Recognition of a DUF1127 protein by a helical minibinder

The target is a DUF1127 domain-containing protein from the bacterium Pseudooctadecabacter.

Target sequence: MAYVTDTRTGGFSIFARIAEWRDTAAKSRAQREKYLETKKELNRLSRRELADIGITVGDIERIALEAAKG

Starting sequence of the 84-residue binder: GLYEEQRNLRSDRREALRYLRSLKRKARRLSREVARARGESAARARELSRQHTSTIITIVISLILLREIRAAERRVAAEIAANA

The two are predicted to dock like this:
């Protein structure tokens, strides 16, 4: 999903963008993309960063599957 | 214009970073609460674990958005330089 601001008149809301991401979960293609994106982002974190937010590398698959559900 | 867009993107980036910091604090707190609840109540530990996972997913979404904002900042900066 590309970030676009060329029509911005009402202000940015990270909460609205989070809600939009979650709402795309109904389609199988969107579910696969969410799984891969989540897995990719969590794999970018160091082991220390993962520990800091309370997870391990072993949690990544479970969380990515849950993210795909929406 | 391009300068107004750049200003808006910088504001968006700062907002996303502030929110991300608060989400990381919440995730750390929830992790401790899950561990504590496992010694007391399985039902409470499960509920807190669901909240922790939801917070992690929100962190992931925020990281994705932050990357997109930074890419947009680079695009706008290049357009400003090309039109200068």
């Amino acid at each position: 999903m590309a970030y676009v601001t060329d029509t911005r008149t009402g202000g940015f809301s990270i909460f609205a963008r989070i809600a939009e991401w979650r709402d795309t979960a109904a389609k199988s293609r969107a579910q696969r993309e969410k799984y891969l994106e989540t897995k990719k982002e969590l794999n970018r974190l160091s082991r220390r960063e993962l520990a800091d937010i309370g997870i391990t590398v072993g949690d990544i698959e479970r969380i990515a599957l849950e993210a795909a559900k929406g | 214009g391009l300068y107004e867009e750049q200003r808006n993107l910088r504001s968006d980036r700062r907002e996303a970073l502030r929110y991300l910091r608060s989400l990381k604090r919440k995730a750390r707190r929830l992790s401790r609460e899950v561990a504590r609840a496992r010694g007391e109540s399985a039902a409470r530990a499960r509920e807190l674990s669901r909240q922790h996972t939801s917070t992690i997913i929100t962190i992931v979404i925020s990281l994705i958005l932050l990357r997109e904002i930074r890419a947009a900042e680079r695009r706008v900066a290049a357009e400003i330089a090309a039109n200068a």

At the outset, the site spans the target's N-terminal region, from Tyr3 to Arg22, and a surface where helical residues such as Glu41, Leu42 and Ile53 adjoin a loop bearing Gly54 and Ile55. Two binder helices lie against it. All structures and effects described here come from computation, and none has been measured. Each round mutates the baseline, the best design so far, and only a mutation that improves on it is carried forward.

1. The first round puts glutamine in place of Leu9, which rests against target Tyr3 from the binder's first helix. When this is modeled, the stability of the complex is essentially unaffected. Gln9 keeps the contact and hydrogen-bonds to target Thr5, while binder Leu65, Glu68 and Ala72 gain contacts near the target's N-terminus, apparently to little advantage.

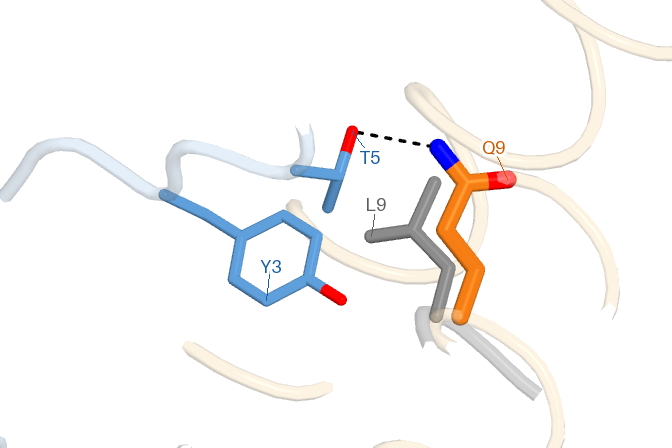
Glutamine (orange) in place of binder Leu9 (gray), with target Tyr3 and Thr5 (blue). Each close-up shows one of several predicted models, with close polar atoms joined by dashes; the text goes by what most predictions agree on, which may be fewer bonds.

2. Arginine goes in place of Glu5, a first-helix residue that only grazes target Thr5 and Asp6. The mutation is predicted to be affinity-neutral. Arg5 is just as loosely engaged, which probably explains why reversing the charge matters so little.

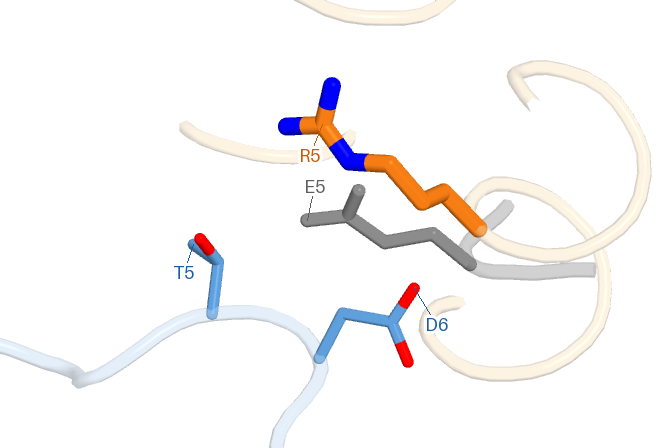
Arginine in place of binder Glu5, with target Thr5 and Asp6.

3. Methionine is tried in place of Tyr19, whose ring reaches from the first helix to target Ile14, Phe15 and Ile18. Against the baseline, computed binding is equivalent. Met19 loses Ile18 but holds the rest, suggesting that a flexible nonpolar chain is adequate for this hydrophobic patch.

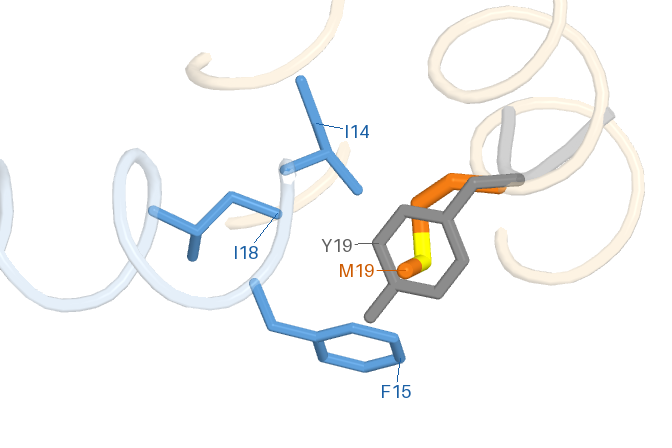
Methionine in place of binder Tyr19, with target Ile14, Phe15 and Ile18.

4. Phenylalanine in place of Tyr19 removes the hydroxyl from the ring lying on that same patch. The modeled complex is about as stable as before. Phe19 preserves the tyrosine's contacts, so the hydroxyl appears dispensable.

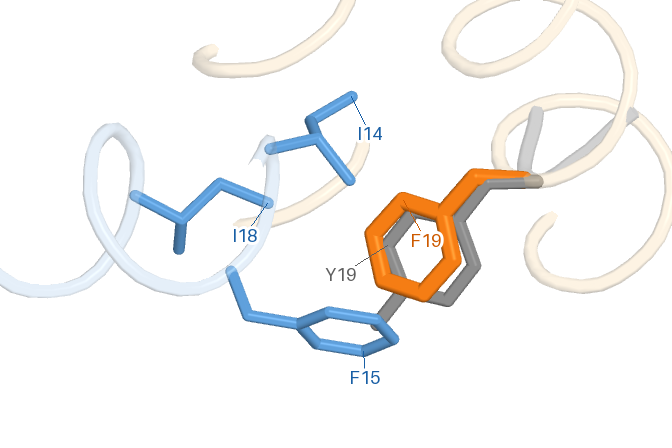
Phenylalanine in place of binder Tyr19, with target Ile14, Phe15 and Ile18.

5. Lysine goes in place of Arg75, which sits late in the binder's second helix and brushes target Tyr3. The predicted effect on affinity is neutral. Lys75 makes no lasting contact; with the charge conserved at so peripheral a position, there is presumably little to lose.

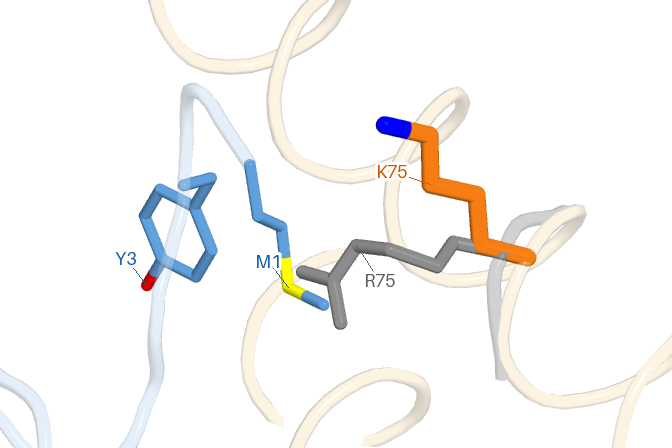
Lysine in place of binder Arg75, with target Met1 and Tyr3.

6. Aspartate in place of Glu68 shortens a second-helix side chain in marginal contact with target Tyr3 and Arg17. Predicted binding matches the baseline. Asp68 only skims Tyr3, and the two acids seem interchangeable here.

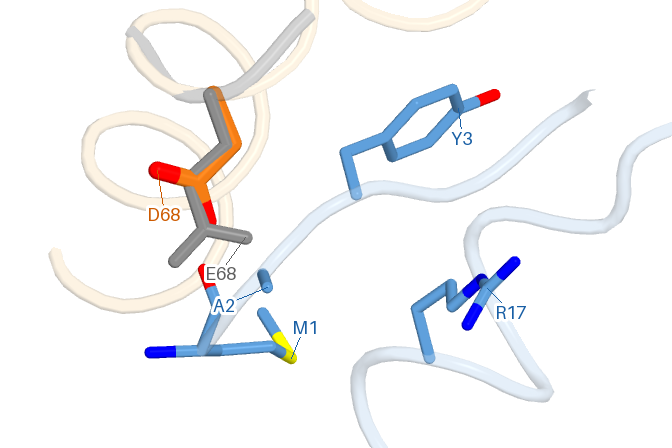
Aspartate in place of binder Glu68, with target Met1, Ala2, Tyr3 and Arg17.

7. Tryptophan is tried in place of Thr58, a second-helix residue that touches target Ile18 and hydrogen-bonds to target Arg22. When this is modeled, the complex is stabilized. Trp58 gives up the hydrogen bond and lies against both residues. Its broad ring probably buries more nonpolar surface, and aromatic faces are also good partners for arginine. The mutation joins the baseline.

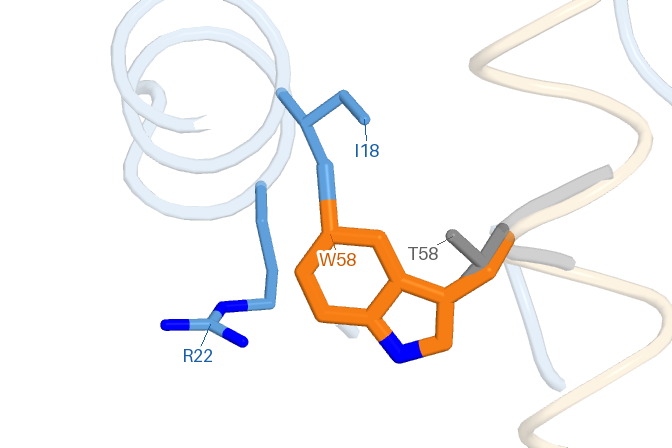
Tryptophan in place of binder Thr58, with target Ile18 and Arg22.

8. Tyrosine goes in place of Arg28, which forms a salt bridge from the first helix to target Asp52. The prediction is affinity-neutral. Tyr28 makes only glancing contact with target Ala51, Asp52 and Ile53, while binder Ala16 and Ser31 meet target Ile14 and Gly54, respectively. Either the bridge is worth little or this packing offsets its loss.

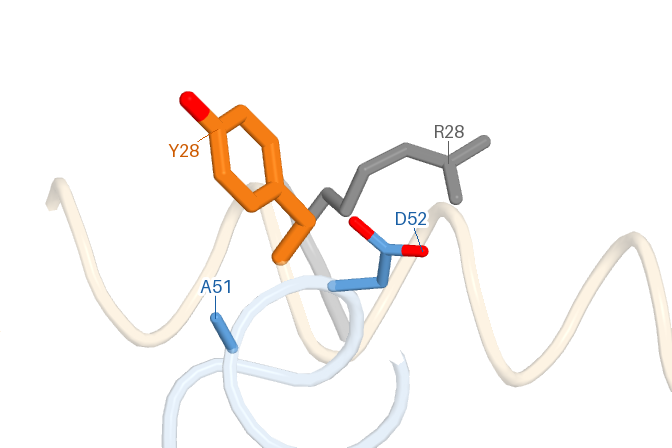
Tyrosine in place of binder Arg28, with target Ala51 and Asp52.

9. Aspartate in place of Ile69 puts a charge where the second helix leans on target Tyr3. Relative to the baseline, expected binding is equivalent. Asp69 forms a salt bridge with target Arg17, and binder Ile61, Ile64 and Leu65 gain packing, but binder Leu9 and Asp12 lose contacts in the target's N-terminal region. The gains and losses may cancel.

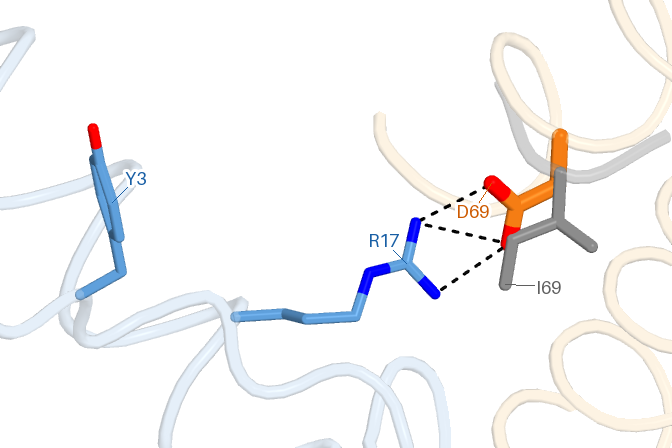
Aspartate in place of binder Ile69, with target Tyr3 and Arg17.

10. Phenylalanine is tried in place of Ile57, a second-helix residue seated against target Glu66 and Ala67. In the model, the complex is destabilized. Phe57 keeps Ala67 but trades Glu66 for target Trp21 and Lys34. Binder Thr53 switches its hydrogen bond from target Arg62 to Glu66, and binder Ile61 leaves target Ile18. The ring seems too bulky to fit without disturbing its neighbors, and isoleucine stays.

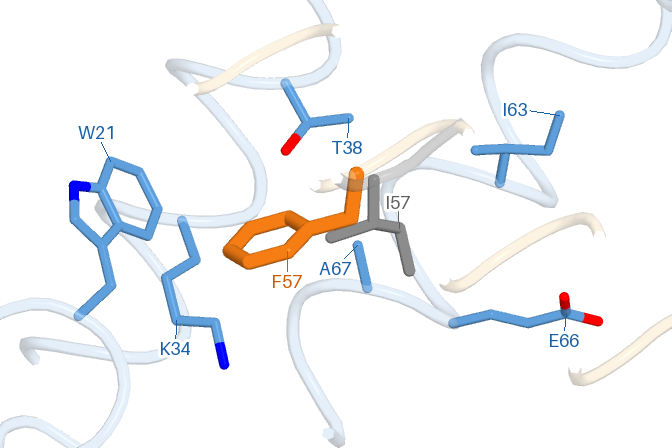
Phenylalanine in place of binder Ile57, with target Trp21, Lys34, Glu66 and Ala67 among the residues drawn.

11. Glutamate goes in place of Val60, which nestles among target Thr38, Glu41 and Leu42 from the second helix. The mutation is predicted to reduce affinity sharply. Glu60 loses Leu42 and sits near the like charge of target Glu37, and binder Leu9 and Asp12 also lose contacts. The likely cost is that of forcing a carboxylate into a nonpolar contact bordered by acids. Valine is retained.

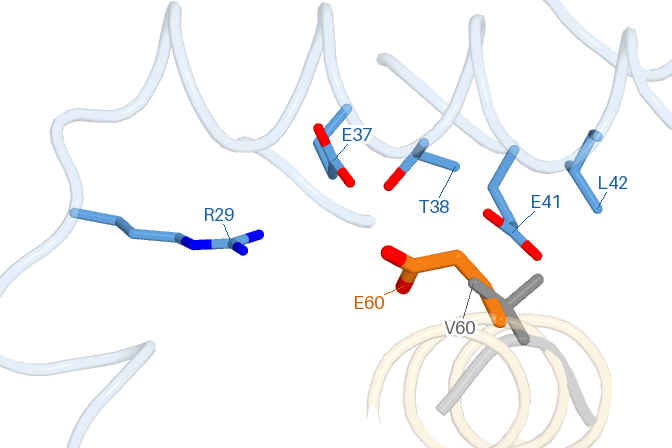
Glutamate in place of binder Val60, with target Arg29, Glu37, Thr38, Glu41 and Leu42.

12. Valine is tried in place of Asp12, a first-helix residue that hydrogen-bonds to target Tyr3, touches target Phe12 and pairs with target Arg8. Computed binding is on a par with the baseline. Val12 merely grazes target Ile14, and binder Leu9, Tyr19 and Leu65 shed contacts too. Tolerance of these losses suggests that the network around the target's N-terminus contributes little.

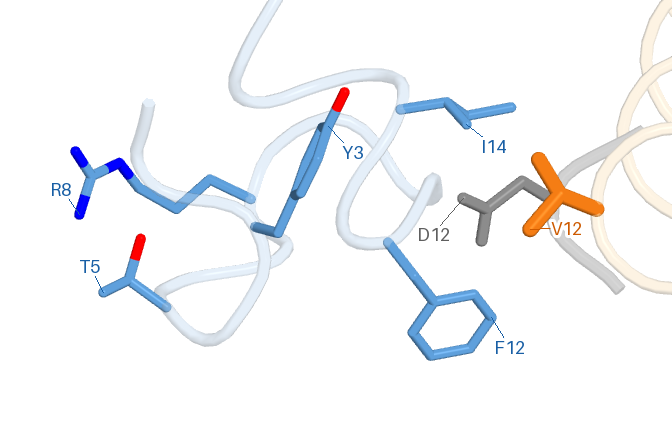
Valine in place of binder Asp12, with target Tyr3, Thr5, Arg8, Phe12 and Ile14.

13. Valine in place of Ile69 trims a binder side chain that rests on target Tyr3. Modeling leaves the stability of the complex about the same. Val69 still reaches Tyr3, although binder Leu65 no longer does. Since aspartate is also tolerated, this position seems to make few demands.

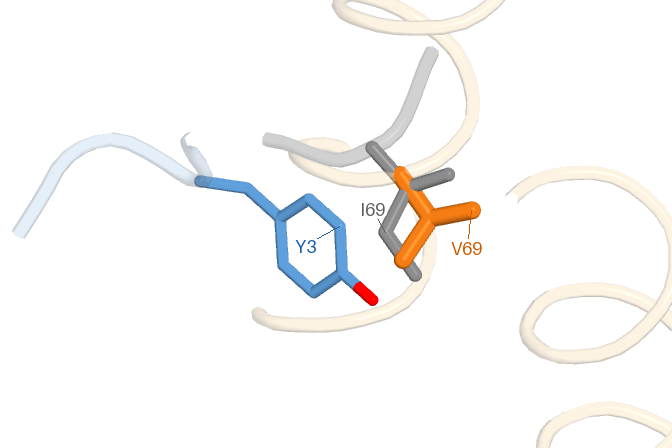
Valine in place of binder Ile69, with target Tyr3.

14. Glycine goes in place of Ser11, a first-helix residue with no persistent partner on the target. The mutation is computed to be affinity-neutral. Gly11 has no partner either, and glycine's usual tendency to loosen a helix carries no evident penalty.

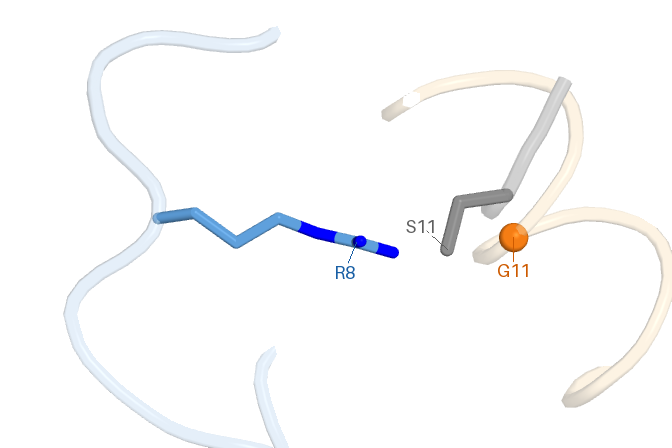
Glycine in place of binder Ser11, with target Arg8.

15. Methionine is tried in place of Ile61, which meets target Ile18 and Trp21 from the second helix. Compared with the baseline, predicted binding is equivalent. Met61 keeps the same partners, so either hydrophobic shape appears to serve. Binder Asp12 loses its salt bridge to target Arg8 without apparent cost.

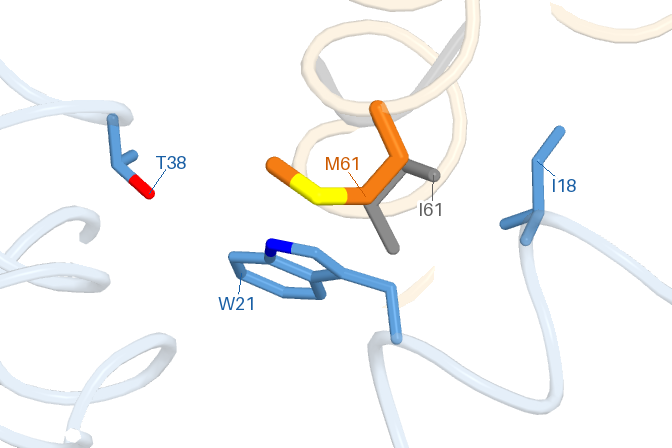
Methionine in place of binder Ile61, with target Ile18, Trp21 and Thr38.

16. Methionine goes in place of His52, a second-helix residue that hydrogen-bonds to the backbone of target Ile53 and lies against target Gly54. When this is modeled, the complex is greatly destabilized. Met52 still touches Gly54, but the hydrogen bond is gone, and a new one from binder Arg75 to the backbone of target Tyr3 does not compensate. Histidine, which is retained, probably anchors the binder at the entrance to the target's loop.

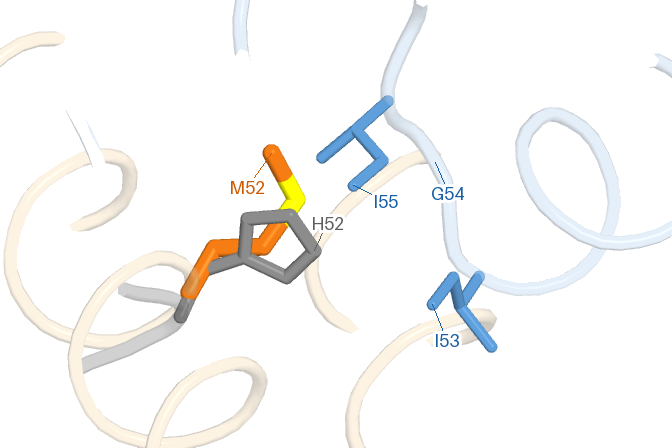
Methionine in place of binder His52, with target Ile53, Gly54 and Ile55.

17. Asparagine in place of Arg28 removes the binder charge that pairs with target Asp52. The expected effect on affinity is neutral. Asn28 hydrogen-bonds to the backbone of Asp52, and binder Ser31 again meets target Gly54. As with tyrosine, the salt bridge appears replaceable.

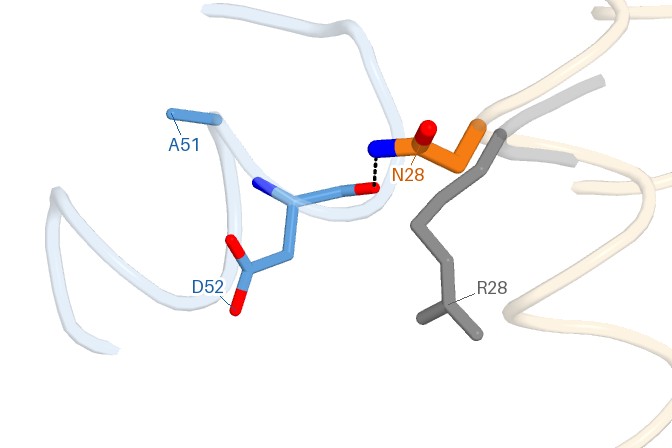
Asparagine in place of binder Arg28, with target Ala51 and Asp52.

18. Valine is tried in place of Glu68, which in the present baseline lies against target Tyr3 from the second helix. Predicted binding is stronger than the baseline's, and the mutation is kept. Val68 has no consistent target contact, the binder shifts its position, and binder Leu9 and Asp12 lose interactions with target Tyr3 and Arg8. These contacts do not explain the gain. Removing the negative charge, which aspartate preserves in round 6, may favor the new arrangement.

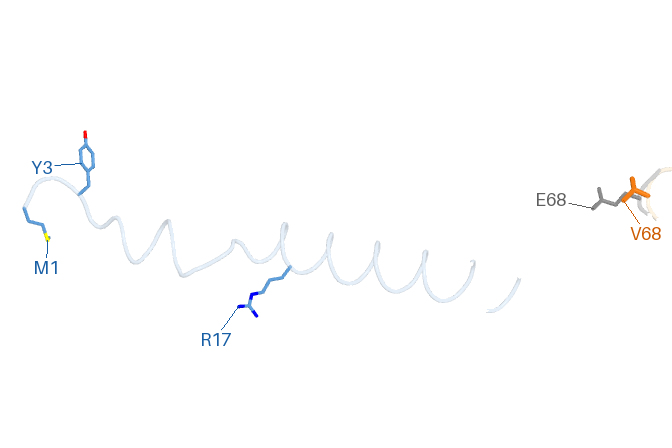
Valine in place of binder Glu68, with target Met1, Tyr3 and Arg17.

The best design carries tryptophan in place of Thr58 and valine in place of Glu68. It is predicted to bind better than the starting design, and its interface is modeled with confidence.

Final sequence: GLYEEQRNLRSDRREALRYLRSLKRKARRLSREVARARGESAARARELSRQHTSTIIWIVISLILLRVIRAAERRVAAEIAANA

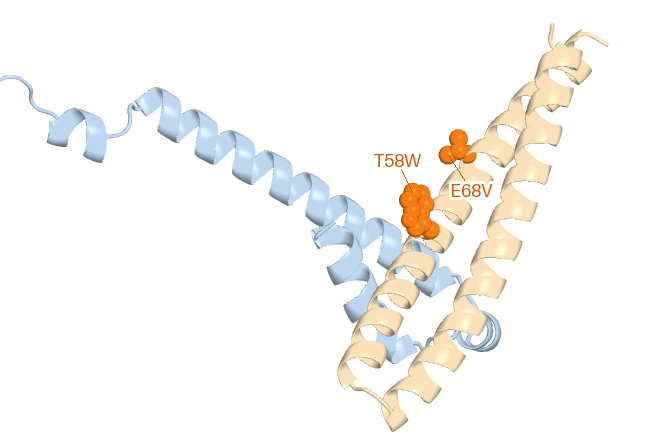
The final complex, with the target in pale blue, the binder in pale orange and the mutated side chains, Trp58 and Val68, as orange spheres.

The predictions favor a binder that concentrates on the target surface between Glu37 and Ala67. The clearest preferences lie in the binder's second helix: a hydrogen-bonding histidine at position 52, an aliphatic side chain such as isoleucine at 57, and a compact nonpolar one such as valine at 60. Methionine at 52, a bulky ring at 57 and a negative charge at 60 are the changes to avoid.

Other contacts in the final model are untested by mutation. Binder Lys24, Ala27, Ile56 and Ile59 gather around target Ile53, binder Thr53 hydrogen-bonds to target Arg62, and binder Ile64 and Arg67 engage target Glu41 through packing and a salt bridge, respectively.

The predictions also favor tryptophan at binder position 58 and valine over an acid at 68, although neither keeps a firm target contact in the final model, so their roles remain uncertain. They are largely indifferent to the salt bridge with target Asp52 and to added contacts around target Tyr3.